A phenylalanine at the start of a helix, close to the N terminus, is the most distinctive residue of this site on an acyl carrier protein from Bacillota. Around it lie small nonpolar side chains and several carboxylates. The binder was a nanobody, numbered here sequentially along its chain.

Target sequence: MTFDKLKAIIVEQFDVDEALVTPEADMQEDLGIDSLDVVDLIVIISEEFDIEIPDEAVDNIKTVGDIVAYIDSQQAE

Starting nanobody: EVQLVESGGGQVETGGSLRLSCQASGSGVSLYSFAWFRQRPGKEREFVATINARGDETTYGSSVKGRFTISRDNAKSTVYLQMNSLKPEDTAVYYCYAYGIGGHSWGQGTQVTVSS

Predicted starting complex, target first:
């Protein structure tokens, strides 16, 4: 599942408490992942899911659920 | 924009079952993923379960895994939470949450009370 894979990446990469990684969680305010951390995360996600995330899509990402939605939209099929 | 209305809450005894419904309306409901959250008195909102747009992938919070089941019926634009083996600690306001490319939305919540 996209959500489960993304959660595992966030937990391992940023040492975030697993219970805090929920679809509504704000990357910065709830998880403490700053803008540089988000850039690092985008690189990892691009490789793991074999997708490209353009700058305008990154600007619209605020929550974990936003990332899941984007990944799912690129991997339809 | 998706609007969400929860229903099915109520009072039930320990060991009982209850089924919550979340009616979604708006553009592109079938493209959204959905989740249930709950908030116990004096506690922070807690993740319960999530289901993807197709309805074939689900994830559960550890406190409800094996007892609760999230499902959806895209033809009716409805998401369900089947709650079995209820305990007093499941007493909370349950919220439906939608997330997708078009943004995210919360419902108003429905109260579930489990009596001992």
């Amino acid at each position: 599942m996209t959500f489960d894979k993304l959660k595992a990446i966030i937990v391992e990469q940023f040492d975030v408490d697993e219970a805090l990684v929920t679809p509504e969680a704000d990357m910065q305010e709830d998880l403490g992942i700053d803008s540089l951390d988000v850039v690092d995360l985008i690189v990892i996600i691009s490789e793991e899911f074999d997708i490209e995330i353009p700058d305008e899509a990154v600007d619209n990402i605020k929550t974990v659920g936003d990332i899941v939605a984007y990944i799912d939209s690129q991997q339809a099929e | 924009e998706v609007q969400l209305v929860e229903s099915g809450g109520g009072q039930v005894e320990t060991g009982g079952s209850l089924r919550l419904s979340c009616q979604a309306s708006g553009s592109g409901v079938s493209l959204y993923s959905f989740a249930w959250f709950r908030q116990r008195p004096g506690k922070e909102r807690e993740f319960v379960a999530t289901i993807n747009a197709r309805g074939d992938e689900t994830t559960y919070g550890s406190s409800v895994k094996g007892r609760f089941t999230i499902s959806r019926d895209n033809a009716k634009s409805t998401v369900y939470l089947q709650m079995n083996s209820l305990k007093p600690e499941d007493t909370a306001v349950y919220y439906c949450y939608a997330y997708g490319i078009g943004g995210h939305s919360w419902g108003q919540g429905t109260q579930v009370t489990v009596s001992s």

All structures and changes in binding described here were computed, and none was measured.

In the starting model, the nanobody's framework residues Phe37, Phe47 and Trp106 covered the target loop from Thr22 to Glu24. CDR2 met the target's N-terminal end, including Phe3, while CDR3 reached from the loop to the helix bearing Ala69. This design was the first running best.

## Variant 1: position 97

Tyr97Ile, in CDR3, was expected to reduce affinity sharply. The tyrosine had rested against the target's Pro23 and Glu24, and without it the nanobody could not be placed reliably. Aromatic rings stack well on proline, which a branched aliphatic chain probably could not imitate.

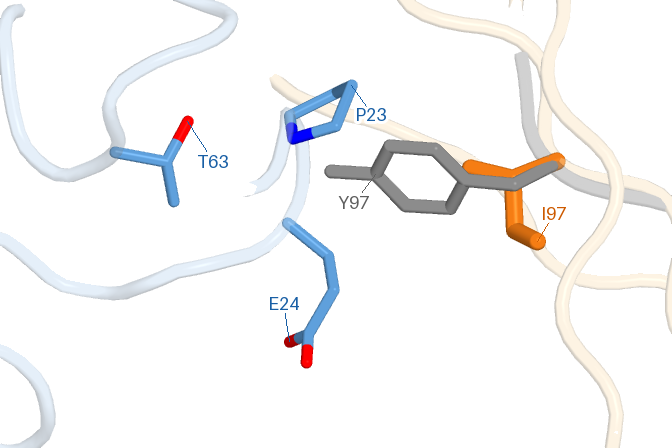
Tyr97Ile laid onto the earlier pose near target Pro23, Glu24 and Thr63, with the old side chain gray, the new one orange and target residues blue. The close-ups each come from a single predicted structure, whose polar contacts are dashed; some don't hold up in repeat predictions, and the text doesn't count them.

## Variant 2: positions 58, 97 and 99

Thr58Val/Tyr97Pro/Tyr99Met lowered the expected affinity. The nanobody's two tyrosines had covered target Pro23, Glu24, Gly65 and Val68. In a different pose, Pro97 met target Leu36, and Met99 met Leu36, Val39 and Asp40. Position 58, in CDR2, exchanged marginal contact with target Met1 and Asp4 for equally faint contact with Asp55. Losing both rings may have released the original site.

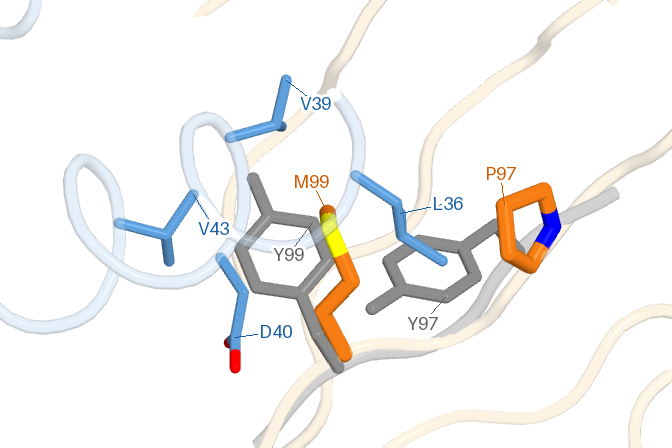
Tyr99Met and Tyr97Pro, with the old binder laid onto the new pose, near target Leu36, Val39, Asp40 and Val43.

## Variant 3: position 57

A reduction in affinity was expected from Glu57Met. This CDR2 glutamate had lain against the target's Met1, and the variant had no dependable pose. Pairing two methionines might seem attractive, but the chain terminus may suit a carboxylate better.

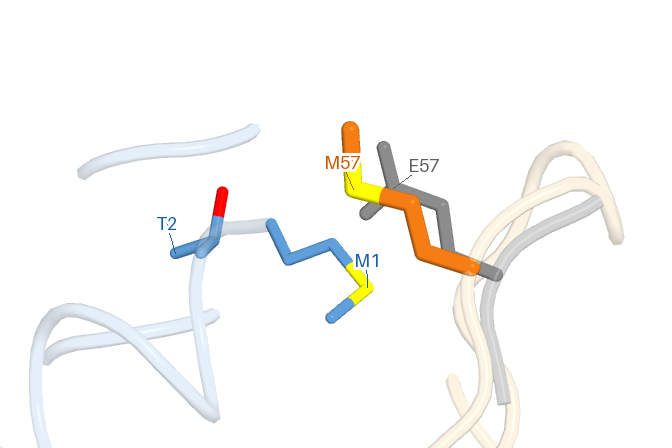
Glu57Met beside target Met1 and Thr2.

## Variant 4: positions 57, 58 and 99

Glu57Gln/Thr58Val/Tyr99Thr was expected to reduce affinity greatly, and its placement was uncertain. It removed the nanobody's charge beside target Met1 and its ring over target Pro23, Gly65 and Val68. Threonine is probably too short to span that patch, although no single replacement could be blamed.

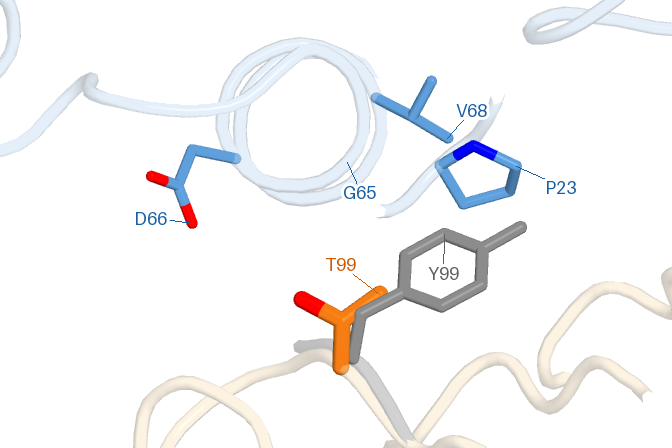
Tyr99Thr laid onto the earlier pose near target Pro23, Gly65, Asp66 and Val68.

## Variant 5: position 59

With Thr59Lys, the expected affinity fell steeply. The CDR2 threonine had touched the target's Phe3 and Asp4 and hydrogen-bonded to the latter; lysine left no well-defined complex. Despite its complementary charge, it may have been too long for such close quarters.

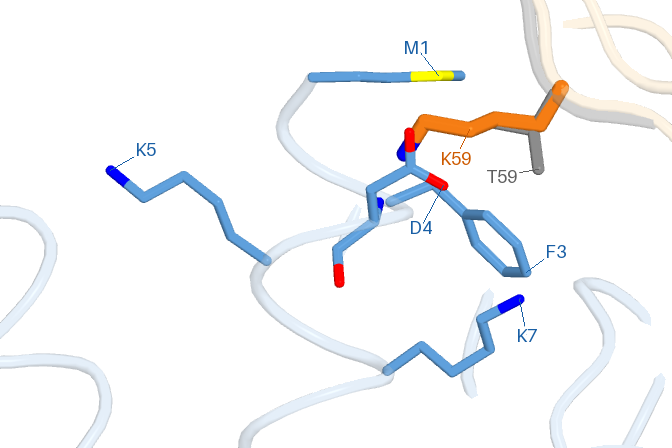
Thr59Lys laid onto the earlier pose near target Met1, Phe3, Asp4, Lys5 and Lys7.

## Variant 6: position 101

Ile101Asn also brought a large expected loss of affinity. In CDR3, the isoleucine had leaned on the target's Ala69 and Ser73, whereas the variant found no settled position. An amide is costly to bury without hydrogen-bond partners, which suggested a need for nonpolar contact here.

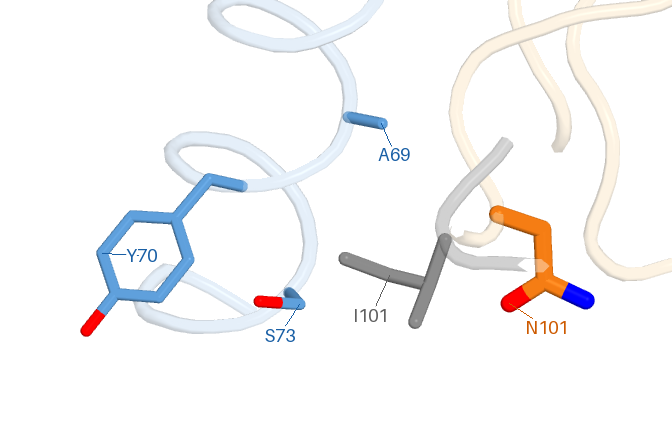
Ile101Asn laid onto the earlier pose near target Ala69, Tyr70 and Ser73.

## Variant 7: position 97

Tyr97Arg was expected to reduce affinity severely. Arginine could in principle have paired with the target's Glu24, but no credible pose emerged. As with isoleucine, the likely deficit was the ring against target Pro23. The starting design remained the running best.

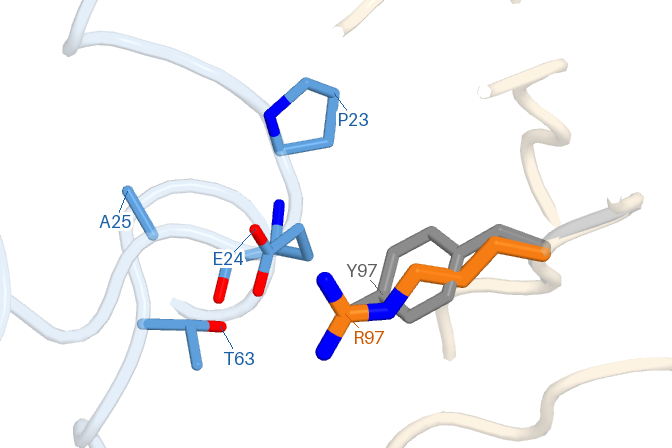
Tyr97Arg laid onto the earlier pose near target Pro23, Glu24, Ala25 and Thr63.

## Variant 8: positions 57, 101 and 103

Glu57Asp/Ile101Val/Gly103Arg was expected to enhance affinity and became the running best. The nanobody's Asp57 kept the contact with target Met1 and added hydrogen bonds to the backbone of Met1 and Thr2, though it lay near the like charge of target Asp72. Val101 sat against target Ala69 and Tyr70, where isoleucine had met Ala69 and Ser73. Arg103, replacing a CDR3 glycine with no steady contact, only grazed target Asp66.

Elsewhere, the nanobody's Phe47 reached target Phe3, and its Gly102 backbone hydrogen-bonded to target Asp66. The shorter side chains may have allowed a closer fit, but the three contributions could not be separated.

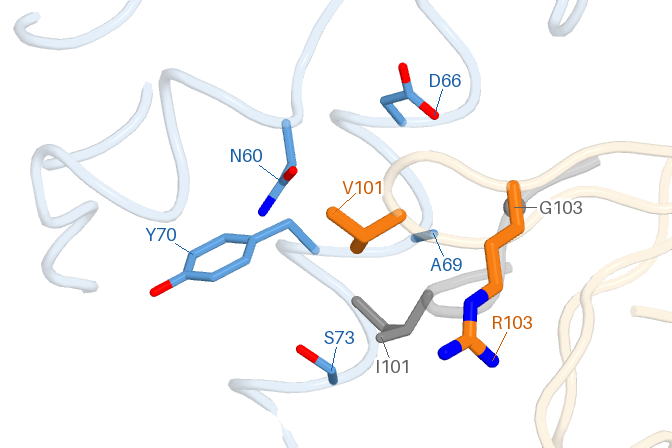
Ile101Val and Gly103Arg near target Asn60, Asp66, Ala69, Tyr70 and Ser73.

## Variant 9: position 101

Val101Ala reduced the expected affinity relative to the new running best. Alanine lost the target's Tyr70 and scarcely reached Ala69, and the hydrogen bond from nanobody Thr59 to target Asp4 disappeared. Valine's two methyl groups apparently supplied necessary bulk.

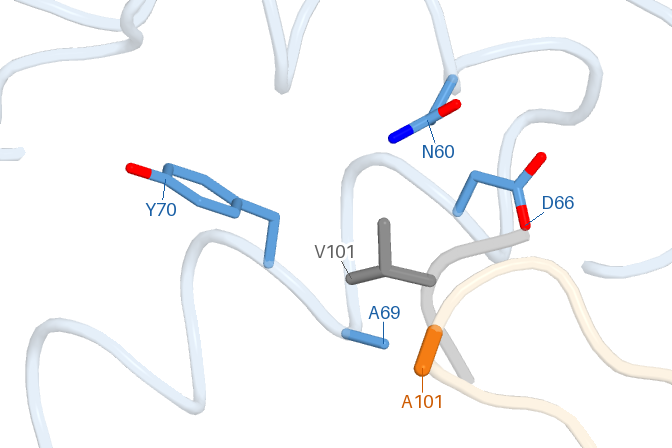
Val101Ala near target Asn60, Asp66, Ala69 and Tyr70.

## Variant 10: positions 59, 97 and 103

For Thr59Trp/Tyr97Asn/Arg103Lys, affinity was expected to drop markedly, and the binding mode was unresolved. Tryptophan replaced the small hydrogen-bond partner of target Asp4, while asparagine removed the ring at target Pro23. Either could have been responsible; Arg103 had offered little contact to lose.

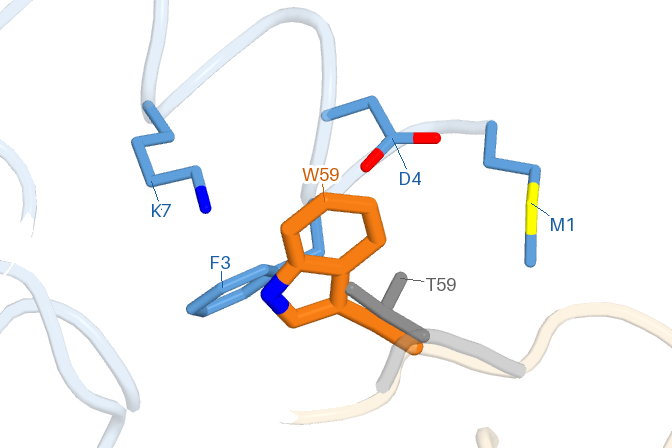
Thr59Trp near target Met1, Phe3, Asp4 and Lys7.

## Variant 11: position 52

Asn52Asp, in CDR2, was expected to reduce affinity. Asparagine had brushed the target's Asp72, but aspartate made no steady contact, plausibly because the two carboxylates repelled each other. The nanobody's Asp57 also lost its hydrogen bond to the target's Thr2 backbone.

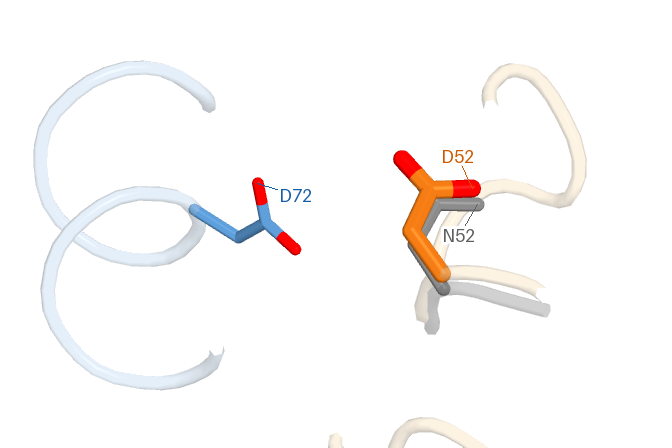
Asn52Asp beside target Asp72.

## Variant 12: positions 52, 58 and 101

A large reduction in affinity was expected for Asn52Leu/Thr58Ile/Val101Thr, which could not be positioned with confidence. Leucine removed a polar group near target Asp72, isoleucine altered a marginal contact with target Met1, and threonine put a hydroxyl where valine had met target Ala69 and Tyr70. The first and last looked chemically mismatched, but neither was tested alone.

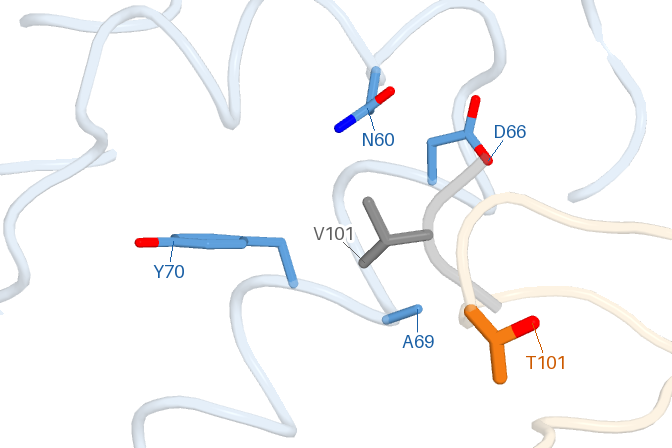
Val101Thr laid onto the earlier pose near target Asn60, Asp66, Ala69 and Tyr70.

## Variant 13: position 59

Thr59Ser raised the expected affinity and was carried forward. Serine retained the hydrogen bond to the target's Asp4, although threonine's packing against Phe3 and Asp4 was absent from this model. The hydroxyl seemed to be the useful part, and dropping the methyl group may have eased crowding.

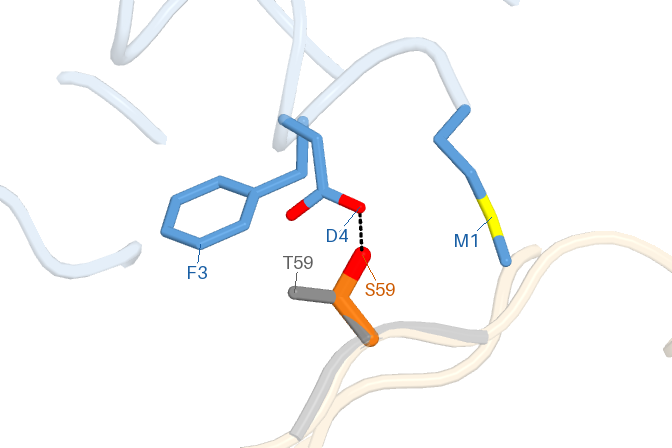
Thr59Ser near target Met1, Phe3 and Asp4.

## Variant 14: position 100

Gly100Thr, in CDR3, was expected to enhance affinity further and joined the running best. Like glycine, threonine only skimmed the target's Asp66 and Ala69, so local contacts did not explain the gain. In CDR2, however, Asn52 now packed against and hydrogen-bonded to target Asp72, and Arg54 formed a salt bridge with it. Threonine may have stiffened CDR3 and settled the whole nanobody.

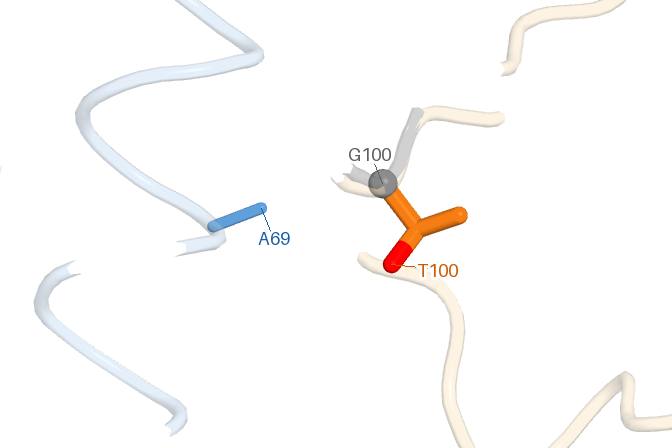
Gly100Thr beside target Ala69.

## Variant 15: position 52

With Asn52Gly, affinity was expected to decline. The hydrogen bond and packing at the target's Asp72 gave way to a faint touch. The nanobody's Asp57 lost a hydrogen bond to target Thr2 but gained packing there and a bond to the Phe3 backbone, while its Thr50 reached target Pro23. These gains apparently could not replace the amide.

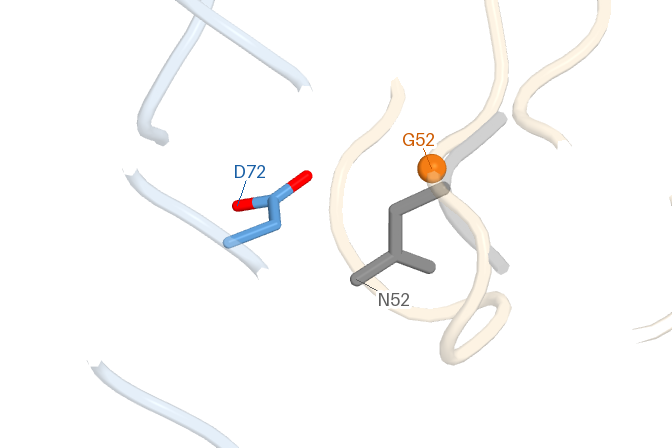
Asn52Gly beside target Asp72.

## Variant 16: position 57

Asp57Ser was expected to reduce affinity. Aspartate had lain against the target's Met1 and hydrogen-bonded to Thr2, including its backbone; serine made just a hydrogen bond to the Met1 backbone. Although nanobody Thr50 gained contact with target Pro23, Asn52 lost its hold on target Asp72 and Arg54 its salt bridge. The carboxylate thus seemed to steady CDR2 as a whole.

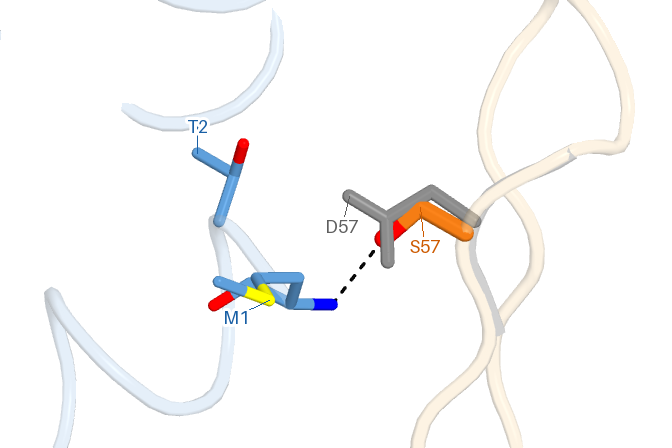
Asp57Ser beside target Met1 and Thr2.

## Variant 17: position 102

Gly102Leu cut the expected affinity drastically. Leucine preserved the backbone hydrogen bond to target Asp66 and added contact with target Asn60. Yet nanobody Asn52 lost its contacts with target Asp72, and Arg54 lost its bond to that residue's backbone. A side chain here may have distorted CDR3 or tilted the nanobody.

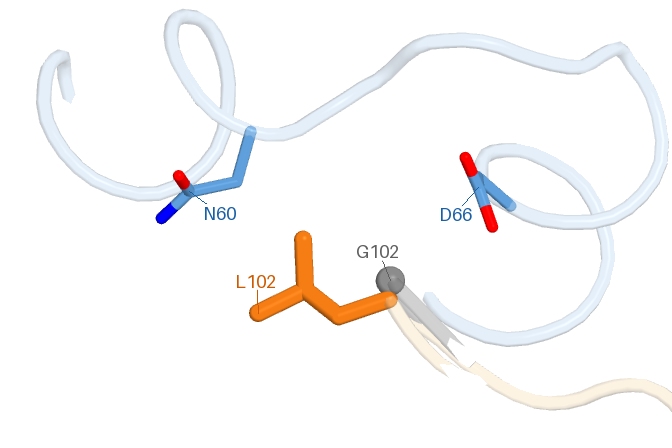
Gly102Leu near target Asn60 and Asp66.

## Variant 18: positions 54, 57 and 101

Arg54Gln/Asp57Tyr/Val101Tyr was expected to reduce affinity greatly and yielded no reliable complex. It removed the arginine that engaged target Asp72 and Glu77, the carboxylate at target Thr2, and the valine fitted against target Asn60, Ala69 and Tyr70. Lost polar bonds and crowding by the tyrosines could both have contributed.

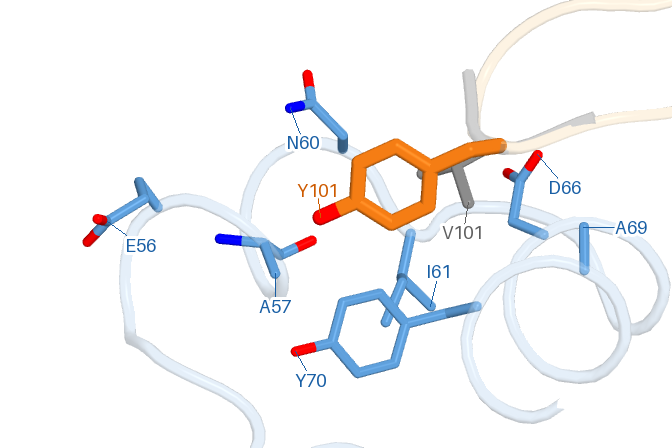
Val101Tyr laid onto the earlier pose near target Glu56, Ala57, Asn60, Ile61, Asp66, Ala69 and Tyr70.

## The resulting design

Variant 14 was the best overall, carrying Glu57Asp/Thr59Ser/Gly100Thr/Ile101Val/Gly103Arg. Its interface was confidently modelled, and its expected affinity was far above that of the starting nanobody.

Final nanobody: EVQLVESGGGQVETGGSLRLSCQASGSGVSLYSFAWFRQRPGKEREFVATINARGDDTSYGSSVKGRFTISRDNAKSTVYLQMNSLKPEDTAVYYCYAYTVGRHSWGQGTQVTVSS

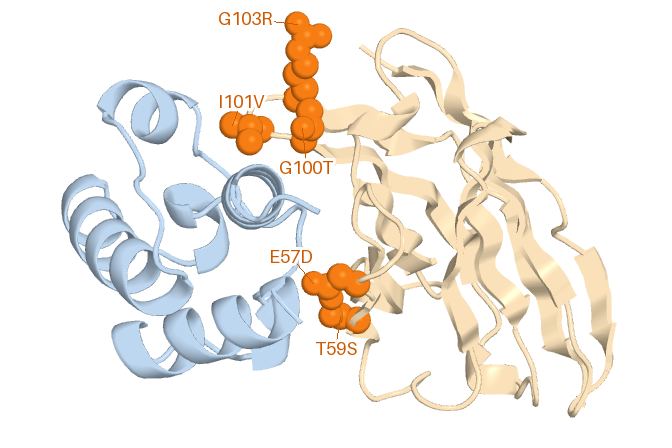
The final complex, with the target pale blue, the binder pale orange and side chains that differ from the start as orange spheres.

The predictions favored an aromatic cover for the target's Thr22–Glu24 loop, supplied by nanobody Tyr97 and Tyr99 together with the untested Phe37, Phe47 and Trp106. At the target's N-terminal end, they favored short polar side chains: Asp57 for Met1 and Thr2, and Ser59 for Asp4, with serine also touching Phe3 in the final model. Target Asp72 was best met by the nanobody's Asn52 amide and Arg54 charge. Along the same helix, the preferred CDR3 had a compact nonpolar Val101 against target Ala69 and Tyr70, flanked by Thr100 and Gly102.

The models argued against removing the nanobody's CDR3 rings, placing long or bulky residues at 59, or putting an acid at 52. They also disfavored a polar or very small side chain at 101 and added bulk at 102, where a new local contact came at the expense of the bonds to target Asp72.